Mutations in a minibinder against a bacterial cupin

The binder covers a mixed surface on its target, a cupin from bacteria. The patch includes a helical stretch bearing proline, tyrosine and acidic side chains, strands that present histidine and phenylalanine, and loops carrying tryptophan, aspartate and methionine.

Target sequence: MGEARHLEQFPLHLATNGQALELDRFTGKPDWYESYEQEFAIDGAAGRLVSWHSFVSSWDMWEMHPGGDEIVLCVGGVIELVQEVDGHLQLTHLSAGQWVVNKAGVWHTANLDQGSTATCVFITSGLGTRHRSR

Starting binder, a helical design of 92 residues: RRRRGGSREEDERAERELRRQKDRAVRRYPDLDDLMEEMRRIVRRFAREHGLPALEEKPPSLVRFGFANPGMRREDAADNIVEYVMDALRRQ

Here is the predicted structure of the unmutated complex.
Amino acid sequence: MGEARHLEQFPLHLATNGQALELDRFTGKPDWYESYEQEFAIDGAAGRLVSWHSFVSSWDMWEMHPGGDEIVLCVGGVIELVQEVDGHLQLTHLSAGQWVVNKAGVWHTANLDQGSTATCVFITSGLGTRHRSR
Amino acid sequence: RRRRGGSREEDERAERELRRQKDRAVRRYPDLDDLMEEMRRIVRRFAREHGLPALEEKPPSLVRFGFANPGMRREDAADNIVEYVMDALRRQ
């Protein structure tokens, strides 16, 4: 616990009691997510996963988190967040240090220019997350 | 309570067939909803053939899974379903 960890390898869980808890080494595979969800089921939608993801292309699916808000914080590169809000698309460009909130229930996706990369930290209430075609 | 020996060969053969069906589904169904519906059919059939009643009753879906990383592509989502099913078979 005294060593610094990189968020990409060791995500965090923010518990409802105010604790920040180090998770097992991230694999991105279903068994990692299943174990996470089982261990922290008591926190329900109020618990949040803090994670690190990099992108080299536009997303090809929409996502929606019904249980709570998601913060998307850009830490490198440039990314355009696209949100469906009140029947319209809202486009927000993010560069390092900038953030946007995906409110619970808001469908969102992201665009990257060809040849661009982007890296973001996500703080997500992920229970019940849904996807749809772009 | 994993089994050894011939069950490893059977699992490998089962995985190859499952991945062939997944690859066909990904090519045939560019729409995510259609792809996920076909994957459910594939998983149910596989679960029946291999004695996995929990998977037969409730095949995985992206809604129940939290399996998609932000920005995951639909082919990778289908791969994650295959991995989940094979993990269940190997634990049997």
């Amino acid at each position: 616990m005294g060593e610094a960890r990189h968020l990409e390898q060791f995500p965090l869980h923010l518990a409802t009691n105010g604790q920040a808890l180090e998770l097992d080494r991230f694999t991105g595979k279903p068994d990692w997510y299943e174990s996470y969800e089982q261990e922290f089921a008591i926190d329900g939608a109020a618990g949040r996963l803090v994670s690190w993801h990099s992108f080299v292309s536009s997303w090809d699916m929409w996502e929606m988190h019904p249980g709570g808000d998601e913060i998307v914080l850009c830490v490198g590169g440039v990314i355009e967040l696209v949100q469906e809000v009140d029947g319209h698309l809202q486009l927000t460009h993010l560069s390092a240090g900038q953030w946007v909130v995906n409110k619970a229930g808001v469908w969102h996706t992201a665009n990257l220019d060809q040849g661009s990369t982007a890296t973001c930290v996500f703080i997500t209430s992920g229970l019940g997350t849904r996807h749809r075609s772009r | 309570r994993r089994r050894r020996g011939g069950s490893r060969e059977e699992d490998e053969r089962a995985e190859r067939e499952l991945r062939r069906q997944k690859d066909r589904a990904v090519r045939r169904y560019p729409d995510l909803d259609d792809l996920m519906e076909e994957m459910r059919r594939i998983v149910r059939r596989f679960a029946r053939e291999h004695g996995l009643p929990a998977l037969e009753e409730k095949p995985p879906s992206l809604v129940r899974f939290g399996f998609a990383n932000p920005g995951m592509r639909r082919e990778d989502a289908a791969d994650n379903i295959v991995e989940y099913v094979m993990d269940a078979l190997r634990r049997q």

All structures and changes in binding described here come from computation, with nothing measured. Each step mutates the parent sequence, meaning the best design up to that point, and is compared with it. Mutations always refer to the binder.

1. D31S/L32S/M72F changes two loop residues and one in helix 2. Binder D31 grazes target S133, and binder M72 rests on target M61. Binder L32 lies against target M61, H131, R132 and S133, with a backbone hydrogen bond to the last. With these mutations, the binder is predicted to hold the target far less firmly. No reliable pose emerges. Losing the leucine's nonpolar bulk is a plausible cause, but the three effects cannot be separated. The parent sequence stays.

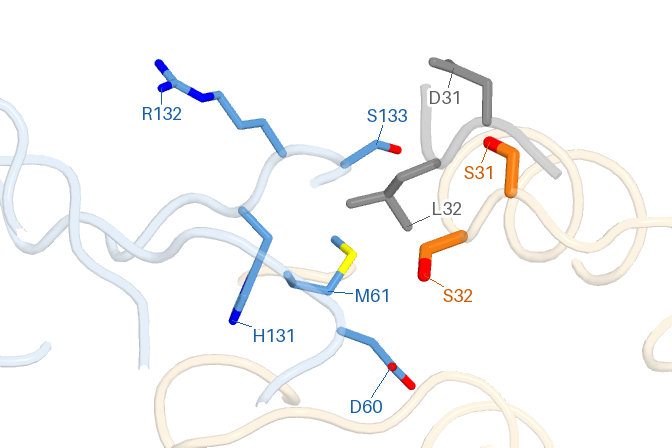
L32S and D31S near target M61, H131, R132 and S133, with old side chains in gray, new ones in orange and target residues in blue. Only one of the repeated predictions is pictured each time, with dashes for its possible hydrogen bonds; only those that persist from model to model count as bonds in the text.

2. V63T puts a hydroxyl into helix 3, where the valine only brushes target T129 and R130. The mutation seems to diminish predicted affinity and is dropped. The threonine finds no lasting contact. Binder L32 leaves target R132, while the backbone of binder P30 gains a hydrogen bond to target S133, so the effect may be indirect.

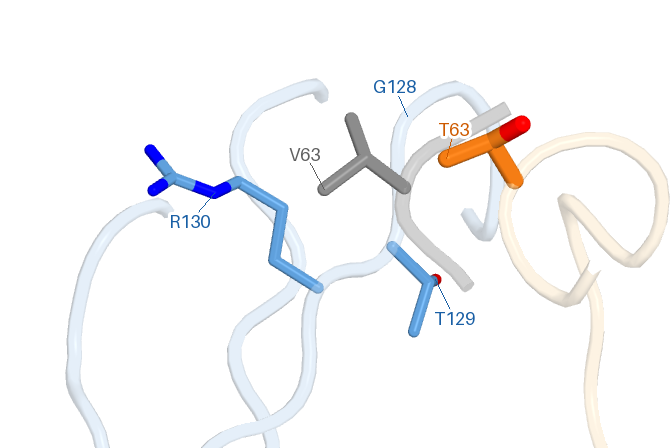
V63T beside target G128, T129 and R130.

3. F67N replaces a helix 3 ring that leans on target Y33. The variant's modelled grip on the target is about as tight as before, and the parent sequence is retained. The asparagine still meets target Y33, adds G126, and hydrogen-bonds to E37 through both backbone and side chain. These polar contacts may make up for the missing ring.

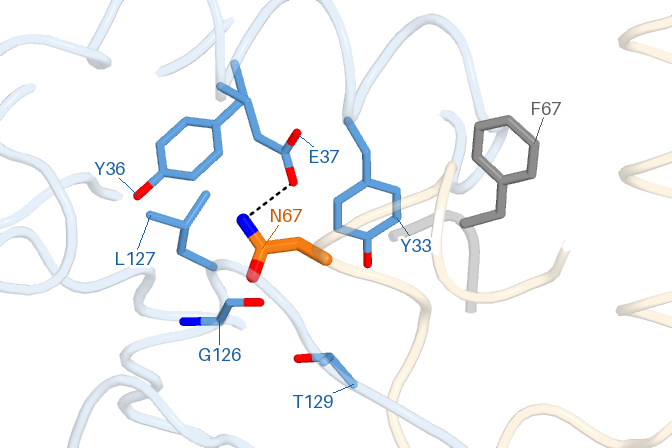
F67N with target Y33, E37 and G126, the old binder superposed on the new pose.

4. Binder L32 sits against target M61 and H131 through S133, while in helix 4 binder N80 touches target P30 and binder Y84 touches target E34. Consider L32W/N80Y/Y84H, which is predicted to worsen binding greatly and is discarded. The tryptophan keeps only target M61, and both new helix 4 residues lie on target P30. Tryptophan may fit the leucine's site poorly, though the other mutations could share the blame.

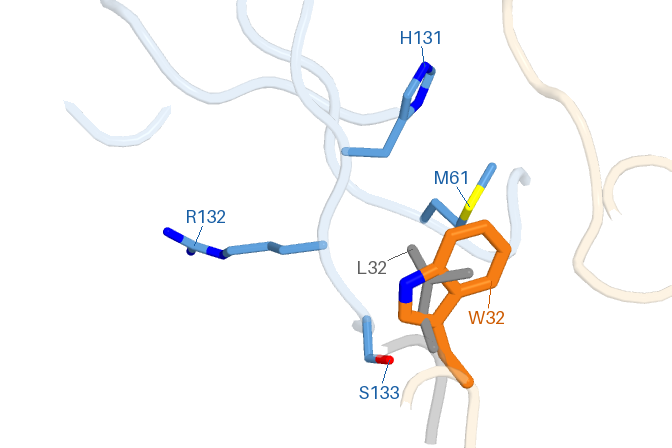
L32W with target M61, H131, R132 and S133.

5. N69R/P70R/Y84L alters helix 4 and the loop before it. Binder N69 hydrogen-bonds to target Y33 and touches H53, binder P70 nestles among target H53, W59 and F122, and binder Y84 meets target E34. Predicted binding after the change is sharply reduced, and the variant is set aside. It cannot be placed with confidence. One likely problem is a long, charged arginine where a compact proline sat among aromatic rings.

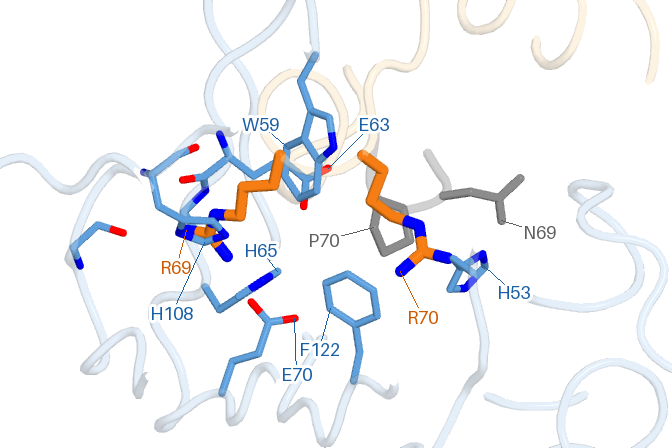
N69R and P70R near target H53, W59, E63 and F122, the variant superposed on the earlier pose.

6. F65Q exchanges a helix 3 phenylalanine, in marginal contact with target P30 and E37, for a polar amide. Computed affinity turns out higher, and the variant becomes the parent sequence. The glutamine lies against target G128 and R130. Binder R64 gains a salt bridge to target E37, and binder F67 forms a backbone-to-backbone hydrogen bond with target G126. Removing a bulky, little-used ring may let the helix settle more favorably.

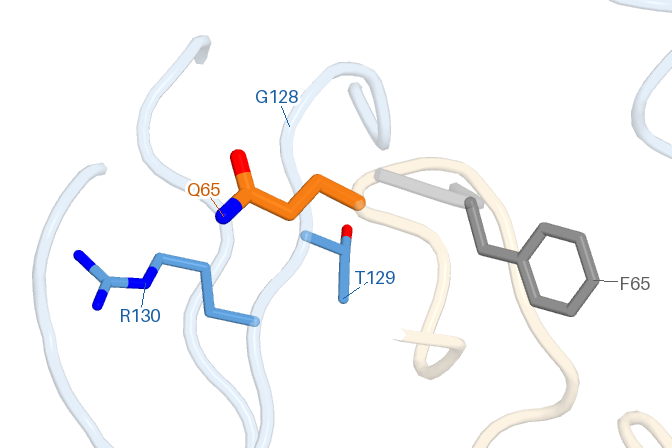
F65Q with target G128, T129 and R130, the old binder superposed on the new pose.

7. G66A adds a methyl group in helix 3, where the glycine backbone hydrogen-bonds to that of target T129. With G66A, the binder is expected to hold the target less firmly, so the parent sequence stands. The alanine keeps that bond and touches target L127. Despite some gains elsewhere, binder R64 loses target E37 and binder F67 loses target T124 and S125, suggesting that the methyl disturbs its neighbors in this pose.

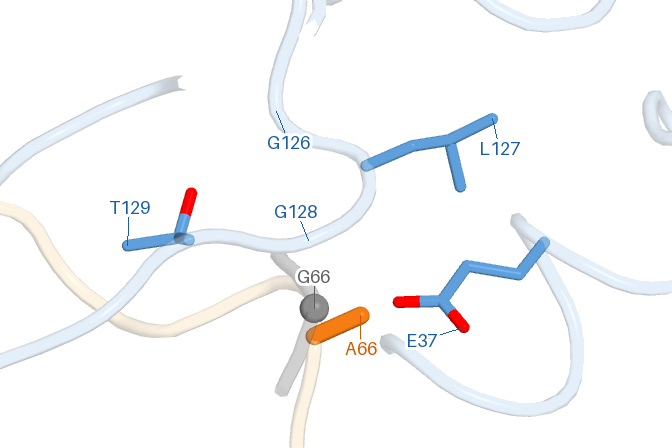
G66A with target E37, L127 and T129.

8. D31E lengthens an acidic binder loop residue that just reaches target S133. It seems to diminish affinity in the model and is not kept. The glutamate makes the same glancing contact, so the contacts do not explain the result.

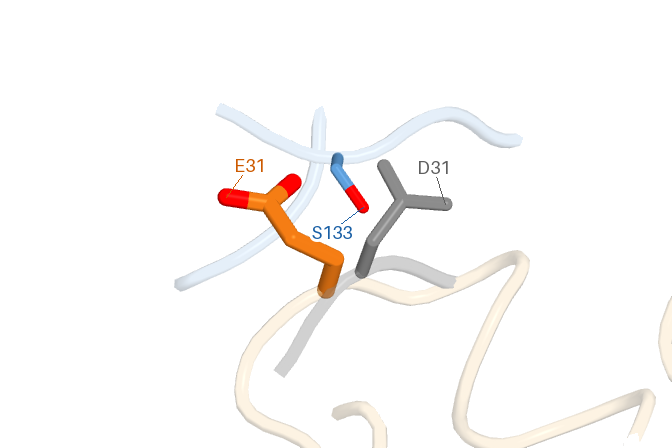
D31E next to target S133.

9. V63I enlarges a helix 3 residue that has no stable target contact in the parent sequence. The variant's predicted grip is looser than before, and it is dropped. Isoleucine finds no partner either. Binder P60 and Y84 gain contact with target P30, but binder L32 loses target R132 and its bond to S133, and binder G66 loses its bond to target T129. As with threonine, the cost appears to be indirect.

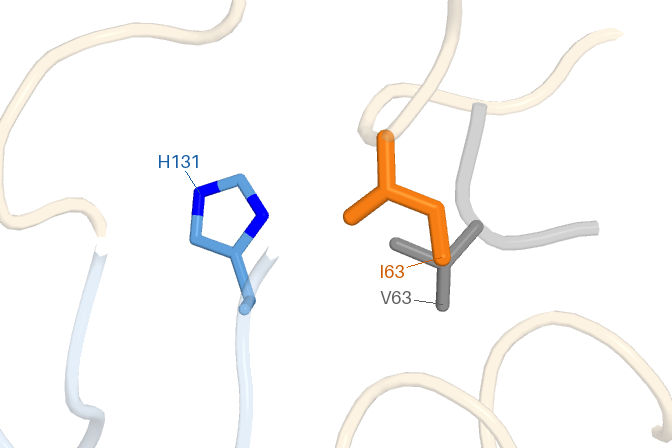
V63I with target H131.

10. Binder Q65 rests on target G128 and R130, binder A68 skims target Y33 and H131, and the backbone of binder R74, in helix 4, bonds to target D60. Consider Q65E/A68N/R74D, which makes computed binding much worse and is rejected. No dependable pose results. Adding negative charge against a patch already rich in acids may be responsible, as may crowding at binder position 68.

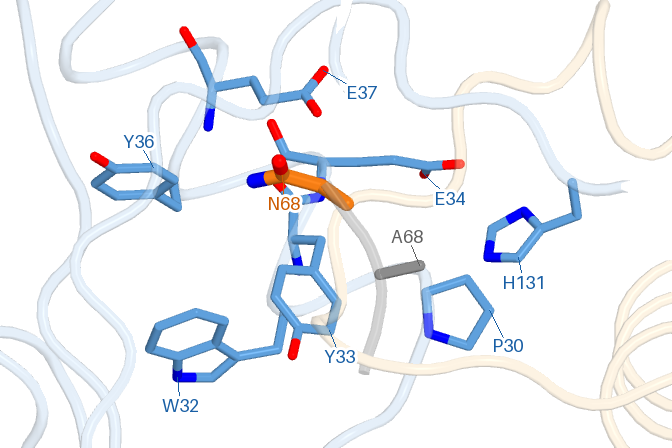
A68N near target Y33, E37 and H131, the variant superposed on the earlier pose.

11. G66A/N69R/A88E spans helix 3, the following loop and helix 4. Binder G66 bonds to the backbone of target T129, binder N69 hydrogen-bonds to target G28 and Y33 and touches H53, and binder A88 has no regular partner. Predicted binding after the change is improved, and all three mutations enter the parent sequence. The pose shifts: the arginine lies against target F26, Y33 and H53, the alanine grazes target P30, and the glutamate stays free. Binder K58 gains a salt bridge to target E34, binder L62 reaches target P30, and binder P30 bonds to target S133, while binder F67 leaves target Y33, Y36 and E37. Arginine's flat head group often suits aromatic rings, and the shift may accommodate an alanine that was costly alone, but no single mutation can be credited.

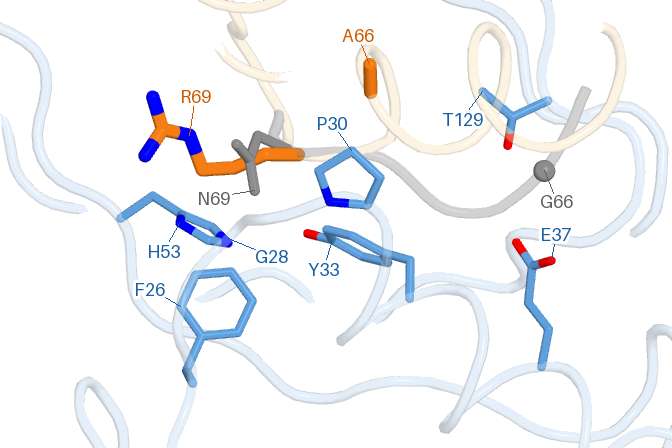
N69R and G66A with target F26, P30, Y33 and H53.

12. G6R changes a loop glycine near the binder's N-terminus that makes no sustained contact with the target. Modelled affinity turns out far lower, and the parent sequence is unchanged. The arginine also stays off the target. Binder K58 loses target E34, and binder L62 and Q65 lose target P30, while binder R74 picks up target M61. The contacts do not show why so remote a mutation has this effect.

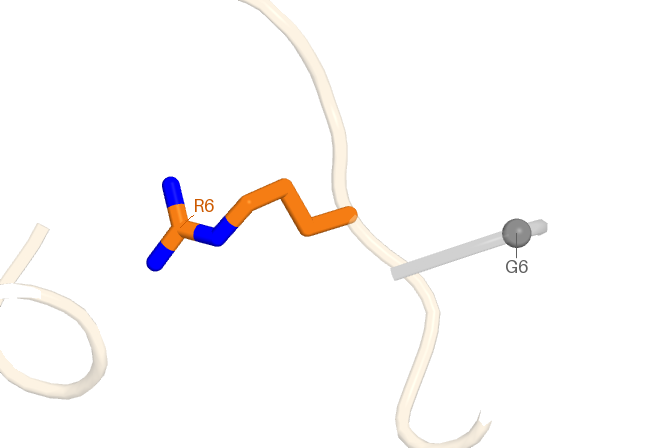
G6R, the old binder superposed on the new pose, with no target residue near enough to draw.

13. L62Q/F67Y/G71K affects helix 3 and the next loop. Binder L62 covers target P30, binder F67 now lies on target M61 and H131 with a backbone bond to the latter, and the backbone of binder G71 bonds to target E63. With these mutations, the binder is predicted to hold the target much less firmly, and they are discarded. The pose is uncertain. There may be no room for a side chain at binder position 71, and both helix mutations add polarity to packed positions.

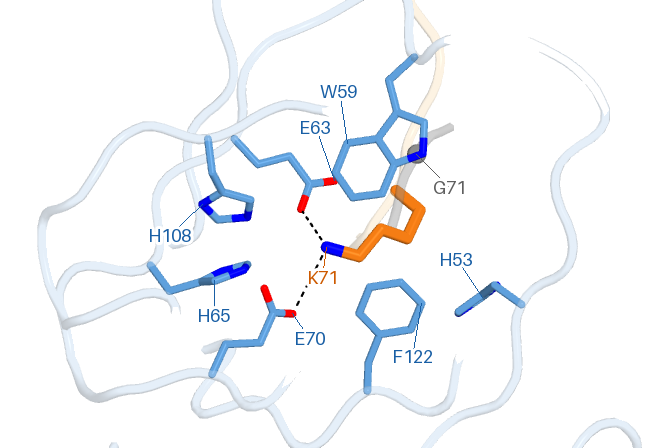
G71K among target H53, W59, E63 and F122.

14. L62M/G71L/M72E replaces the same leucine and glycine, the partners of target P30 and E63, along with binder M72, now in light contact with target G28, D60, M61 and E63. The combination seems to diminish predicted affinity severely and is not adopted. No convincing pose is found. Crowding at the glycine is again possible, as is repulsion between the new glutamate and the target's acids.

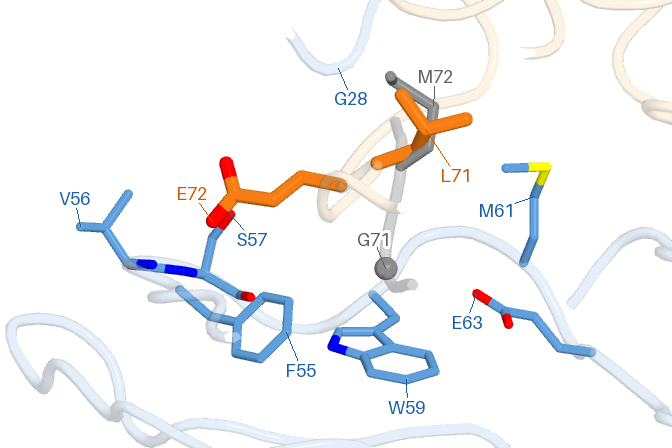
M72E and G71L near target W59, M61 and E63, the variant superposed on the earlier pose.

15. L32M/K58A/R73W changes three separate contact points. Binder L32 sits on target M61, H131 and R132, and binder K58 pairs with target E34. In the loop, binder R73 forms a salt bridge with target D60 and hydrogen-bonds to S57 and the S58 backbone. The variant's computed grip is far looser than before, so it is dropped. It has no trustworthy pose. Removing positive partners for the target's acids is a reasonable, though unisolated, explanation.

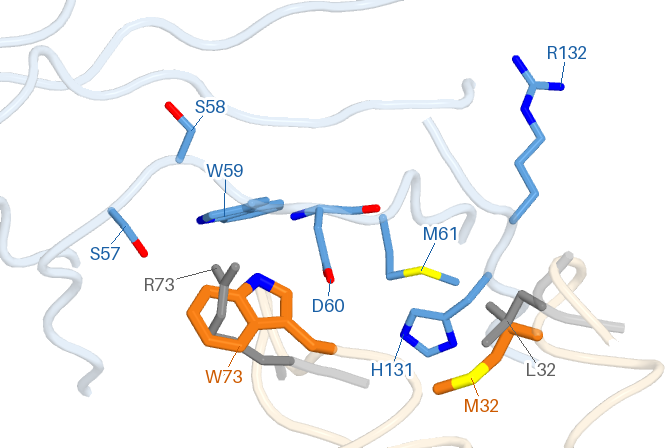
R73W and L32M with target S57, S58, D60, M61 and H131.

16. Binder P59, in helix 3, has no consistent contact, binder R69 lies on target F26, Y33 and H53, and binder N80 meets target K29 and P30. Consider P59G/R69Q/N80F, which is expected to worsen binding greatly and is left behind. The glycine stays free, the glutamine touches the same rings, and the phenylalanine adds target G28, but binder E83 loses its salt bridge to target K29. That loss, a more flexible helix or the missing arginine charge could each contribute.

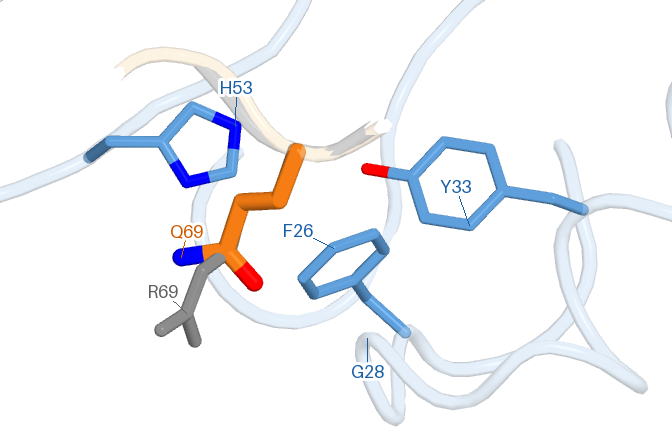
R69Q with target F26, G28, Y33 and H53.

17. M72D places a short acid where the loop methionine skims target G28, D60, M61 and E63. Modelled binding after the change is greatly reduced, and methionine stays. The aspartate only grazes target D60 and M61. Binder P70 gains target W59, but binder P30, K58 and L62 lose target S133, E34 and P30, respectively. This spot near target acids probably prefers a flexible, uncharged chain like methionine's.

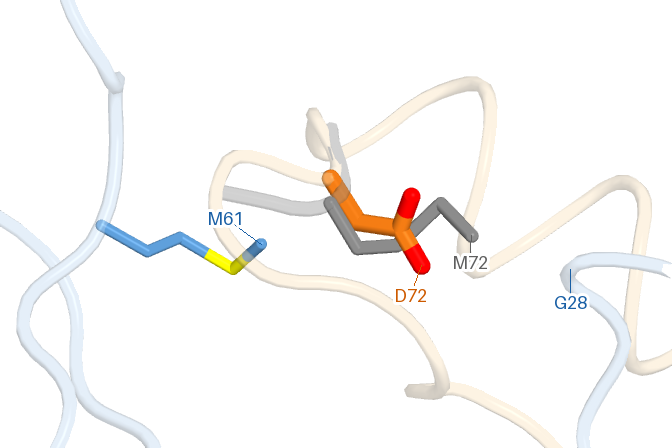
M72D with target G28 and M61.

18. L32Q/R64E/M72S makes two nonpolar residues polar and reverses a charge in helix 3. Binder L32 lies on target M61, H131 and R132, binder R64 pairs with target E37, and binder M72 sits loosely by target M61 and its neighbors. Predicted affinity turns out far lower, and the parent sequence holds. No clear pose remains. Repulsion from target E37 and lost nonpolar cover around M61 are both plausible causes.

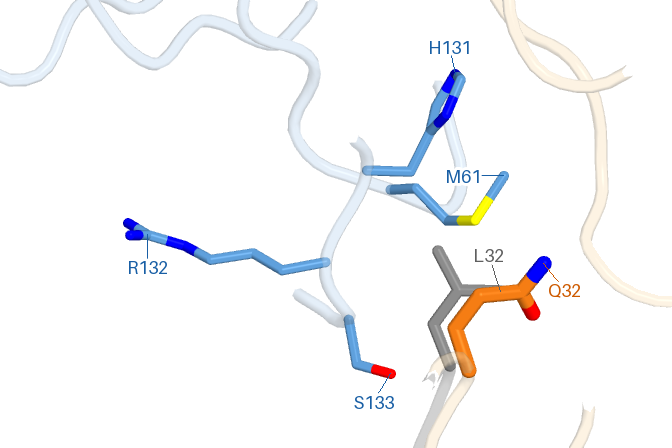
L32Q with target M61, H131, R132 and S133.

19. G6R/P59A/Q65N changes two residues with no lasting target contact and shortens binder Q65, which now touches target P30, Y33 and E34 and hydrogen-bonds to E37. With these mutations, the binder is predicted to hold the target more firmly, and all three are carried forward. The arginine and alanine remain free, while the asparagine keeps target P30, Y33 and the E37 bond. Binder P70 gains target W59 and binder Y84 gains target E34, though the backbones of binder G71 and R74 lose target E63 and D60. The shorter amide or helix-friendly alanine may seat helix 3 better. Neither is tested alone, and the contacts do not explain why G6R is now tolerated.

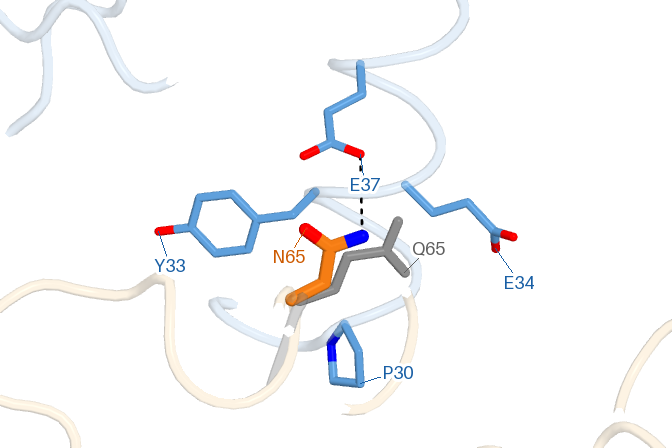
Q65N with target P30, Y33, E34 and E37.

The best design is the product of step 19, which carries G6R/P59A/F65N/G66A/N69R/A88E relative to the start. It is predicted to bind far better than the starting binder, and its interface is modelled with confidence.

Final sequence: RRRRGRSREEDERAERELRRQKDRAVRRYPDLDDLMEEMRRIVRRFAREHGLPALEEKAPSLVRNAFARPGMRREDAADNIVEYVMDELRRQ

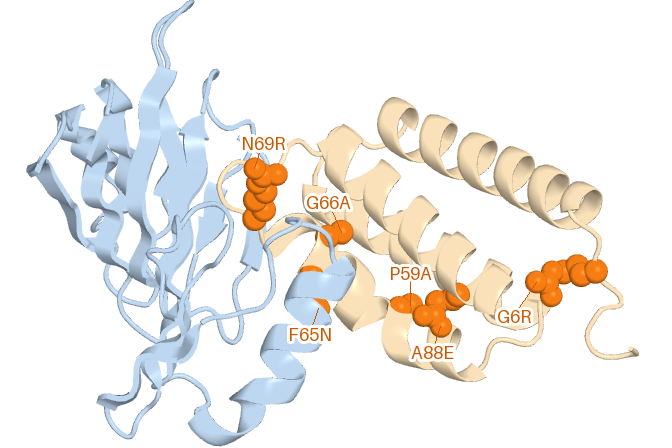
The whole final complex, with the target in pale blue, the binder in pale orange and side chains that differ from the start as orange spheres.

The predictions favor a binder that combines nonpolar packing with positive charges facing the target's acids. Binder L32 and F67 cover target M61 and H131, binder L62 and A66 rest on target P30, and binder P70 fits among target H53, W59 and F122. Binder K58, R64 and R73 pair with target E34, E37 and D60, respectively. In helix 4, binder N80, E83 and Y84 engage the target stretch from K29 to E34.

At binder position 65 the predictions favor a neutral amide over phenylalanine, with F65Q the only gain traced to a single mutation. Arginine at binder position 69, against target F26, Y33 and H53, is favored as part of a combination. They argue against an acid at binder position 72, threonine or isoleucine at 63, and glutamate at 31. With less certainty, because those mutations come in groups, they also argue against replacing binder L32, P70 or G71, or removing the positive charges that meet this acidic surface.